A glutamate sits on a helix of the target with a leucine and a tyrosine close by in sequence, so this site offers a negative charge beside greasy and aromatic surface. The target is a Bro-N domain-containing protein from Clostridium, and the binder is a nanobody, a small antibody domain that grips with three loops. What this text calls binding, structures and rankings alike, is computed, not measured.

Target sequence: MNNLQIFKNHEFGEIRTIQNENVIWFIGKDVAKCLGYKDTDQSLRNHVDSEDKLTRKIDGAGQSRKMTIINESGLYSLG
Starting nanobody: DVQLVESGGGLVQPGGSLRLSCAASESYIRNRNTAWYRQGPGEQRELVAVIIGRGLTFYADSVKGRFTISRDNAKNMVYLLMSNLRPEDTAVYYCNRINAEPWGQGTQVTVSS

Structure prediction before any mutation:
């Protein structure tokens, strides 16, 4: 994971992104929370096709956790 | 045949403002997620603002509070209003769908230093 960036909406919260070279992925839980889903894991399972998401180990705040990342098609599917 | 055309760049003084425009074809309207990227000299292209879904906007921390992305569906336009510009905002700015190709020619923004 080359770059972790936080993108912010003043009203709905933050979305973490991961960029390597030419591809940007979004932390799915962050997107789902910003869109108002109560059960973010369920929303990703139900609305995002398997080809539009990946599980990746993400280092943050001194912890490493597996997280679902989604591409642009996955972002569209949740919205 | 160019599907996305960036415009509105130019030379501005630090603290100044500029509005960039992104003109799109009909296929662009059907794809509701649009992003502005920038690429400074010797740097990788970076995402600076995105508008998704029904109009939720998100910004990189480096531009939050200074840049505003907006969409005018009637005109098939997406804009980036940049205010309080700094020399480090100097870059070629591109609009595109997220992770899409091809890239347009971009529009140069130069903030004098």
């Amino acid at each position: 994971m080359n770059n972790l960036q936080i993108f912010k909406n003043h009203e709905f919260g933050e979305i973490r992104t991961i960029q390597n070279e030419n591809v940007i992925w979004f932390i799915g839980k962050d997107v789902a929370k910003c869109l108002g889903y109560k059960d973010t894991d369920q929303s990703l399972r139900n609305h995002v096709d398997s080809e539009d998401k990946l599980t990746r180990k993400i280092d943050g705040a001194g912890q490493s956790r597996k997280m679902t990342i989604i591409n642009e098609s996955g972002l569209y599917s949740l919205g | 045949d160019v599907q996305l055309v960036e415009s509105g760049g130019g030379l501005v003084q630090p603290g100044g403002s500029l509005r960039l425009s992104c003109a799109a074809s009909e296929s662009y309207i059907r794809n509701r997620n649009t992003a502005w990227y920038r690429q400074g000299p010797g740097e990788q292209r970076e995402l600076v603002a995105v508008i998704i879904g029904r109009g939720l906007t998100f910004y990189a921390d480096s531009v939050k509070g200074r840049f505003t992305i907006s969409r005018d569906n009637a005109k098939n336009m997406v804009y980036l209003l940049m205010s309080n510009l700094r020399p480090e905002d100097t870059a070629v700015y591109y609009c595109n769908r997220i992770n899409a190709e091809p890239w347009g020619q971009g529009t140069q923004v130069t903030v004098s230093s």

Numbering runs straight along each chain as shown. The glutamate is the target's Glu72, near Leu75 and Tyr76. In the starting model, the binder's Asn33 hydrogen-bonds to it, while the binder's Phe58 covers the target's Phe7, Lys8, Asn9, Ile15 and Cys34. Each design below is made from the best design so far and compared with it.

Q: Position 33 lies in the binder's first loop, facing Glu72. What does asparagine 33 to lysine do?

A: It ranks worse, so the starting design stays the best so far. Asn33 hydrogen-bonds to Glu72 and rests against Leu75; the model cannot place Lys33 with confidence. Opposite charge alone does not secure a contact here, perhaps because a long, charged chain suits greasy Leu75 poorly.

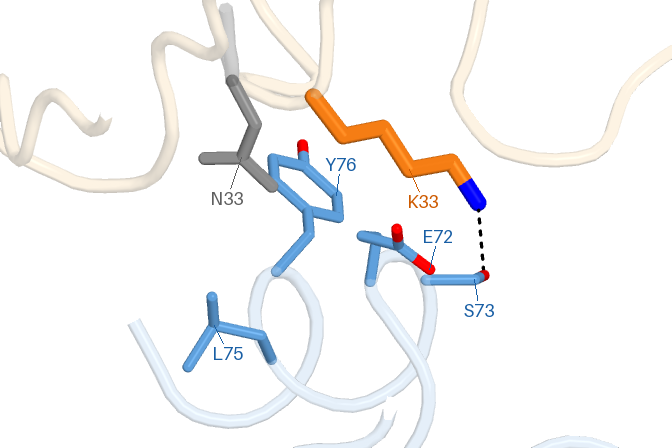
Asparagine 33 to lysine, with the old side chain gray, the new one orange and the target's Glu72, Leu75 and Tyr76 among the residues in blue. Only one of the repeated predictions is pictured each time, with dashes for its possible hydrogen bonds; the text goes by what most predictions agree on, which may be fewer bonds.

Q: What if two first-loop replacements come together, isoleucine 29 to phenylalanine and asparagine 33 to tryptophan?

A: This pair ranks better and becomes the best design so far. Trp33 gives up the bond to Glu72 but covers the target's Ile15, Phe26, Val31 and Leu75, a greasy patch that plausibly suits a large aromatic ring. Phe29 has no steady target contact, before or after. Elsewhere, Arg54 gains a hydrogen bond to the backbone of Leu35. The two replacements are not separated, so the credit stays shared.

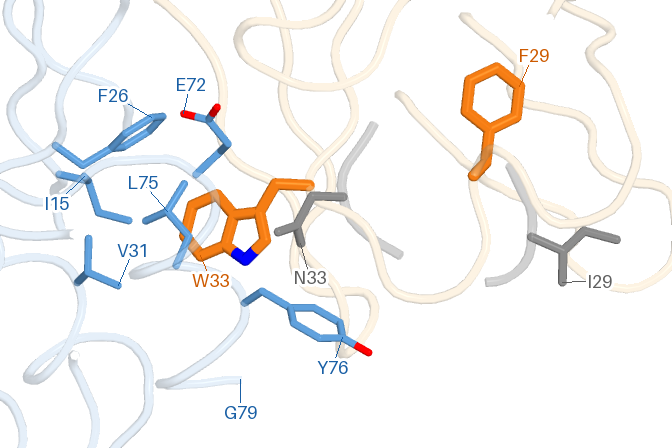
Asparagine 33 to tryptophan and isoleucine 29 to phenylalanine, near the target's Ile15, Phe26, Val31 and Leu75.

Q: Still in the first loop, how does asparagine 31 to leucine fare?

A: Worse, and it is not carried forward. Both side chains only brush the target's Tyr76. The binder's Arg97 gains a salt bridge with Glu72, yet Asp61 loses some of its contact with Lys8. Leucine may simply be too greasy for a spot with so little target surface to cover it.

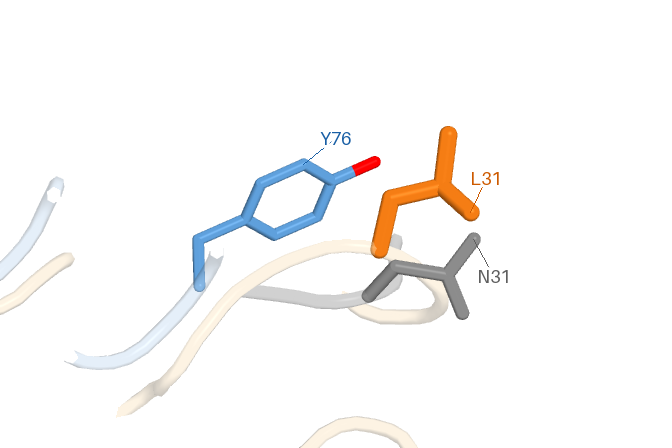
Asparagine 31 to leucine, beside the target's Tyr76.

Q: Now tryptophan 33 to asparagine is paired with arginine 54 to lysine in the second loop. Where does the design land?

A: It ranks worse, and the best design so far keeps Trp33 and Arg54. Trp33's cover over Ile15, Phe26, Val31 and Leu75 disappears, as does Arg54's hold on Leu35; neither new side chain is placed confidently. Small, polar asparagine cannot fill the space of a tryptophan, a likely part of the loss, though this pair alone cannot divide the blame.

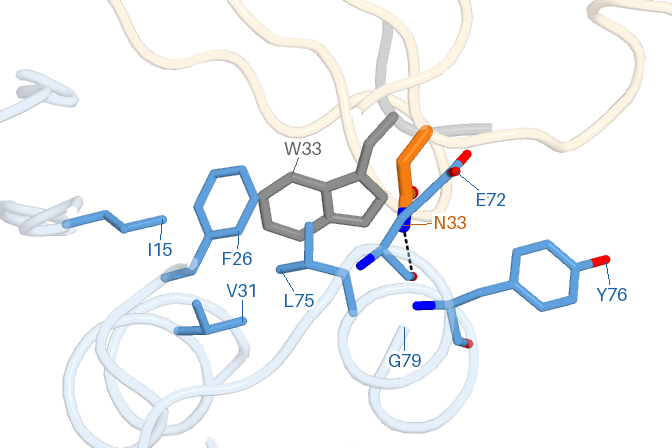
Tryptophan 33 to asparagine, near the target's Ile15, Phe26, Val31 and Leu75.

Q: Threonine 57, in the second loop, meets the target through its backbone. What follows from threonine 57 to proline?

A: The design ranks better and is the new best so far. The backbone hydrogen bond to the target's Asn9 survives the replacement, while Arg54 loses its contacts with Leu35. Nothing in these contacts explains the gain.

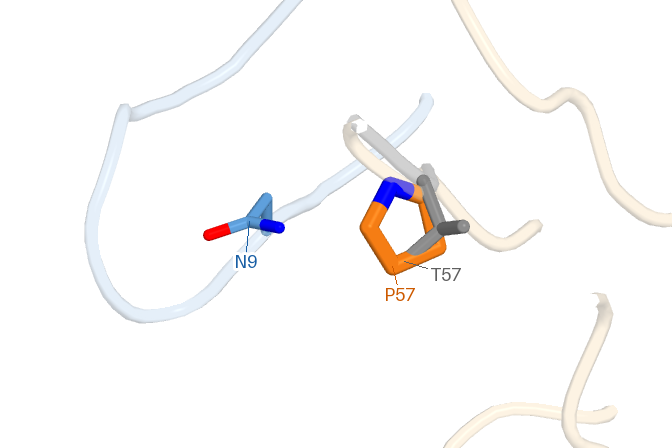
Threonine 57 to proline, beside the target's Asn9.

Q: What happens with phenylalanine 58 to glutamine, one position further along the second loop?

A: It is expected to hurt badly: the design ranks far worse and is dropped. Phe58 lies across Phe7, Lys8, Asn9, Ile15 and Cys34 of the target, whereas Gln58 finds no dependable place. A polar chain is probably a poor substitute for an aromatic ring on this largely greasy surface.

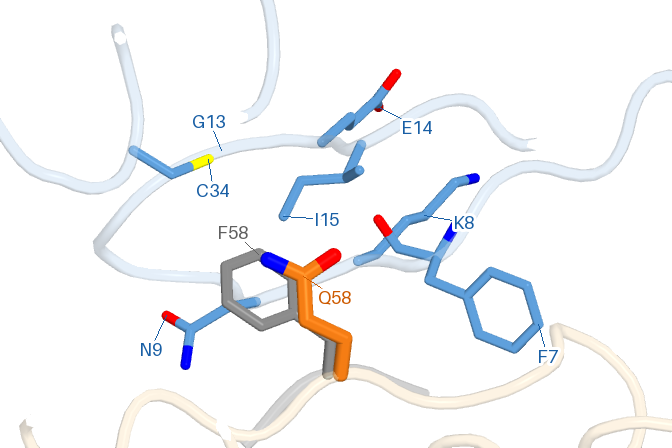
Phenylalanine 58 to glutamine, the variant laid onto the earlier design's pose, with the target's Phe7, Lys8, Asn9, Ile15 and Cys34.

Q: Next door, what does tyrosine 59 to leucine change?

A: Hardly anything; the design ranks level with the best so far, which stays in place. Position 59 pairs with the target's Lys8 backbone to backbone, and that bond persists. Since the side chain is not what makes this contact, its identity may matter less. Val50 also picks up a contact with Phe7, without a visible benefit.

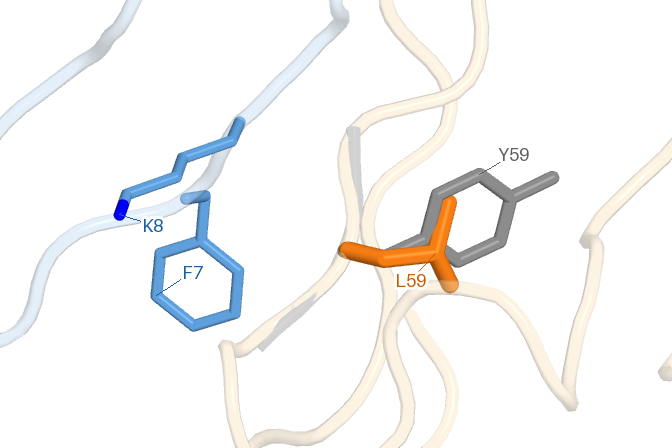
Tyrosine 59 to leucine, near the target's Phe7 and Lys8.

Q: Two second-loop replacements arrive together, glycine 53 to alanine and leucine 56 to isoleucine. How do they rank?

A: Better, and both are carried forward. Ile56 keeps Leu56's contact with the target's Phe12, and Ala53, like Gly53, only grazes Gly79. Arg54 regains its hydrogen bond to the backbone of Leu35, which may contribute. Which replacement matters more is left open.

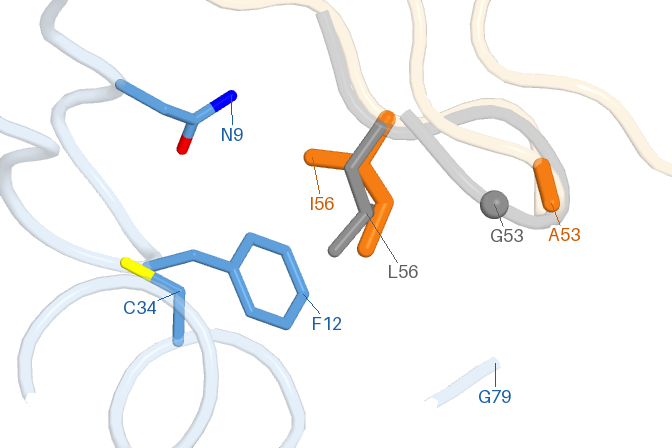
Leucine 56 to isoleucine and glycine 53 to alanine, near the target's Phe12, Leu35 not drawn, and Gly79.

Q: Does trimming the same side chain, isoleucine 56 to valine, shift the ranking?

A: No real difference appears, and Ile56 is kept. Val56 still rests on Phe12 and also touches Asn9. Both side chains are greasy and similar in shape, which probably explains the tie.

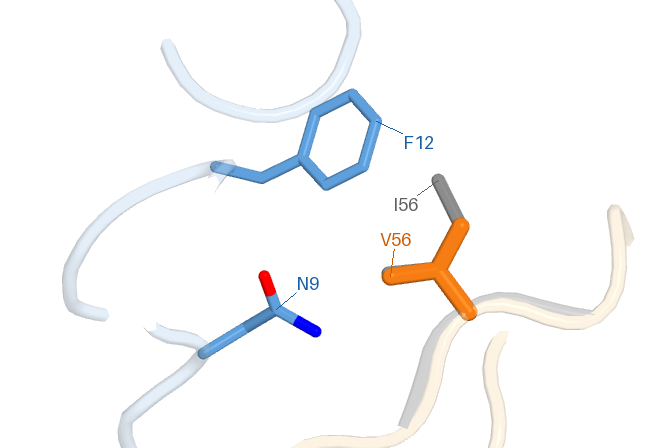
Isoleucine 56 to valine, near the target's Asn9 and Phe12.

Q: How does the design respond to isoleucine 56 to threonine together with tyrosine 59 to isoleucine?

A: It ranks far worse and goes no further. Neither new residue is placed with confidence, so the contact with Phe12 and the backbone pairing with Lys8 both vanish from the model. Threonine's polarity may suit Phe12 poorly, but the pair cannot show which replacement does the damage.

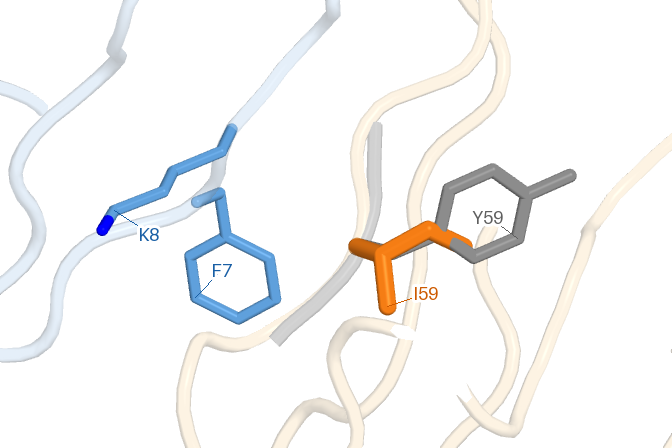
Tyrosine 59 to isoleucine, near the target's Phe7 and Lys8.

Q: Position 53 sits by the target's Gly79. What comes of alanine 53 to asparagine?

A: It ranks worse, despite new contacts, and Ala53 stays. Asn53 hydrogen-bonds to the backbone of Gly79, and Asn99 reaches Glu72, but Arg32 loses its salt bridge with that glutamate. Giving up that pairing of opposite charges may outweigh the gains.

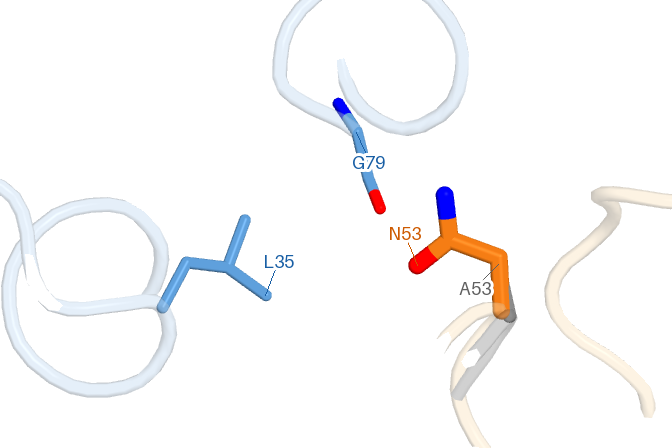
Alanine 53 to asparagine, near the target's Leu35 and Gly79.

Q: Position 34 closes the first loop's run beside Trp33. Is threonine 34 to alanine felt at all?

A: Yes, it ranks better and becomes the best design so far. Yet neither Thr34 nor Ala34 has a steady contact with the target, so the interface offers no explanation.

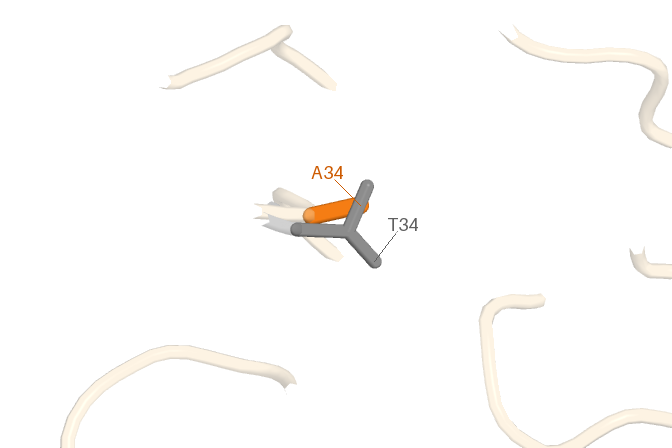
Threonine 34 to alanine, with no target residue close enough to be drawn.

Q: What do arginine 32 to lysine and isoleucine 98 to valine, in the first and third loops, do as a pair?

A: They rank worse, and neither is kept. Lys32 still rests on Tyr76 but loses Arg32's salt bridge with Glu72; Arg97 loses its own as well. Val98 keeps Phe26 and Glu72 but drops Leu75, perhaps because it is smaller. Asn99 gains a bond to Glu72, which evidently does not compensate. The shares of the two replacements remain unknown.

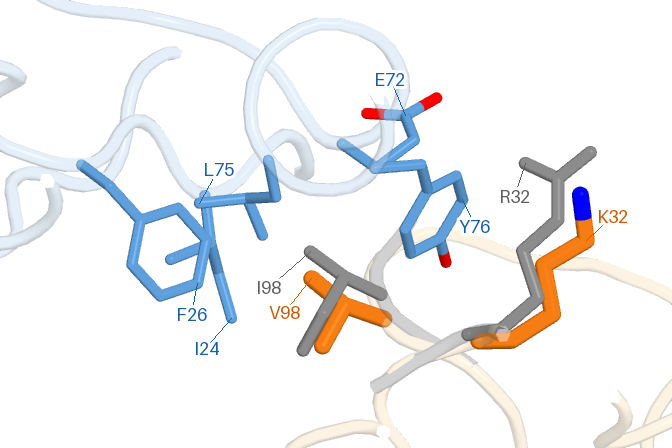
Isoleucine 98 to valine and arginine 32 to lysine, near the target's Phe26, Glu72, Leu75 and Tyr76.

Q: Taken alone, what does arginine 54 to lysine do?

A: It ranks about the same, and Arg54 stays. Arg54 now only skims Phe12, Cys34 and Leu35, and Lys54 skims Leu35 alone. With so light a contact and the positive charge preserved, little change is unsurprising. It also makes the loss of Trp33 the likelier culprit in the earlier pairing, though the surrounding design has since changed.

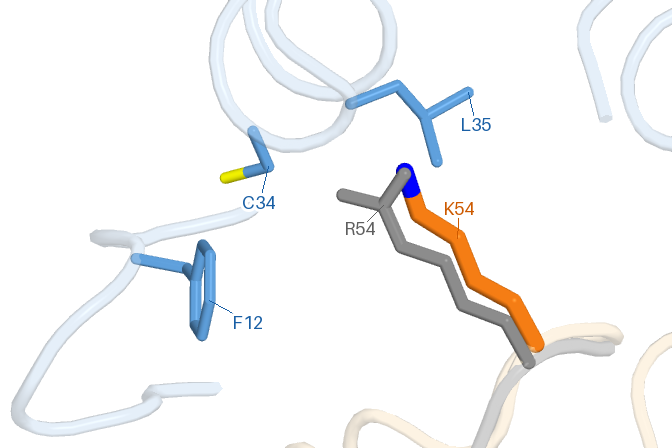
Arginine 54 to lysine, near the target's Phe12, Cys34 and Leu35.

Q: How does the first loop take arginine 32 to tyrosine with tryptophan 33 to proline?

A: Badly: the design ranks far worse and is set aside. Tyr32 touches Glu72 but cannot form Arg32's salt bridge, and Pro33 reaches Glu72 and Leu75 while losing Ile15, Phe26 and Val31. Less charge pairing and less greasy cover plausibly both count, in unknown proportion.

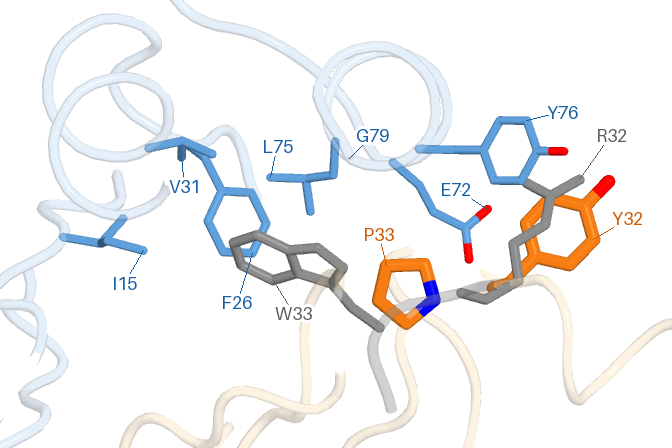
Tryptophan 33 to proline and arginine 32 to tyrosine, near the target's Ile15, Phe26, Val31, Glu72 and Leu75.

Q: And arginine 54 to lysine again, now joined by glutamate 101 to valine in the third loop?

A: The ranking barely moves, so the best design so far stands. Lys54 has no steady contact, and position 101 has none before or after, which fits the flat result.

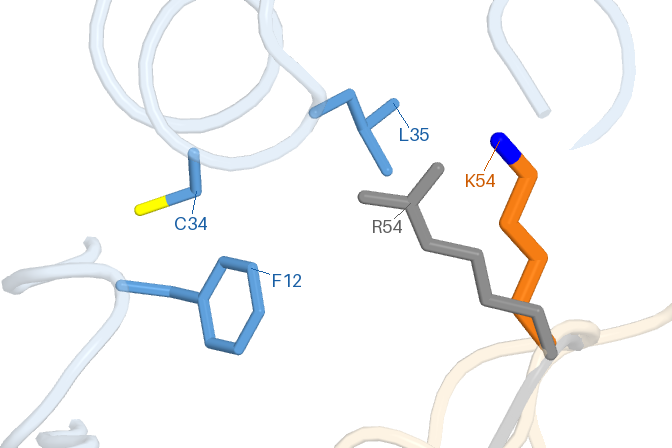
Arginine 54 to lysine, near the target's Phe12, Cys34 and Leu35.

The overall best is therefore the design that took in threonine 34 to alanine. It also carries Phe29, Trp33, Ala53, Ile56 and Pro57, and it ranks far better than the start.

Final nanobody: DVQLVESGGGLVQPGGSLRLSCAASESYFRNRWAAWYRQGPGEQRELVAVIIARGIPFYADSVKGRFTISRDNAKNMVYLLMSNLRPEDTAVYYCNRINAEPWGQGTQVTVSS

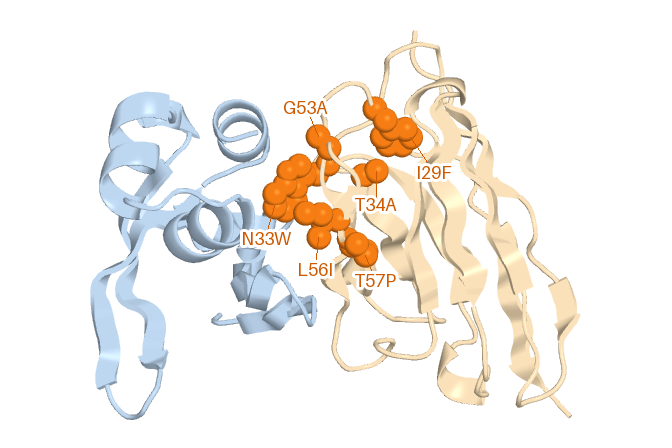
The whole final complex, target pale blue and binder pale orange, with the side chains that differ from the start as orange spheres.

What does this target want from a binder? The predictions favor a broad aromatic at position 33, over Ile15, Phe26, Val31 and Leu75; asparagine, lysine and proline all fare worse there, though only lysine was tried alone. They strongly favor phenylalanine at 58 over polar glutamine. Position 56 suits a greasy, branched side chain, isoleucine or valine, against Phe12; threonine looks risky, though it was tried only alongside another replacement. Arginine at 32 answers Glu72 with opposite charge, and both designs that replace it rank worse, each with a second change.

Some positions are freer: 54 accepts lysine, and 59 accepts leucine, while isoleucine there remains in doubt. Proline at 57 and alanine at 34 are favored for reasons the contacts do not reveal. The predictions advise against leucine at 31 and asparagine at 53, and they caution that a new hydrogen bond is no bargain if it accompanies the loss of a salt bridge to Glu72.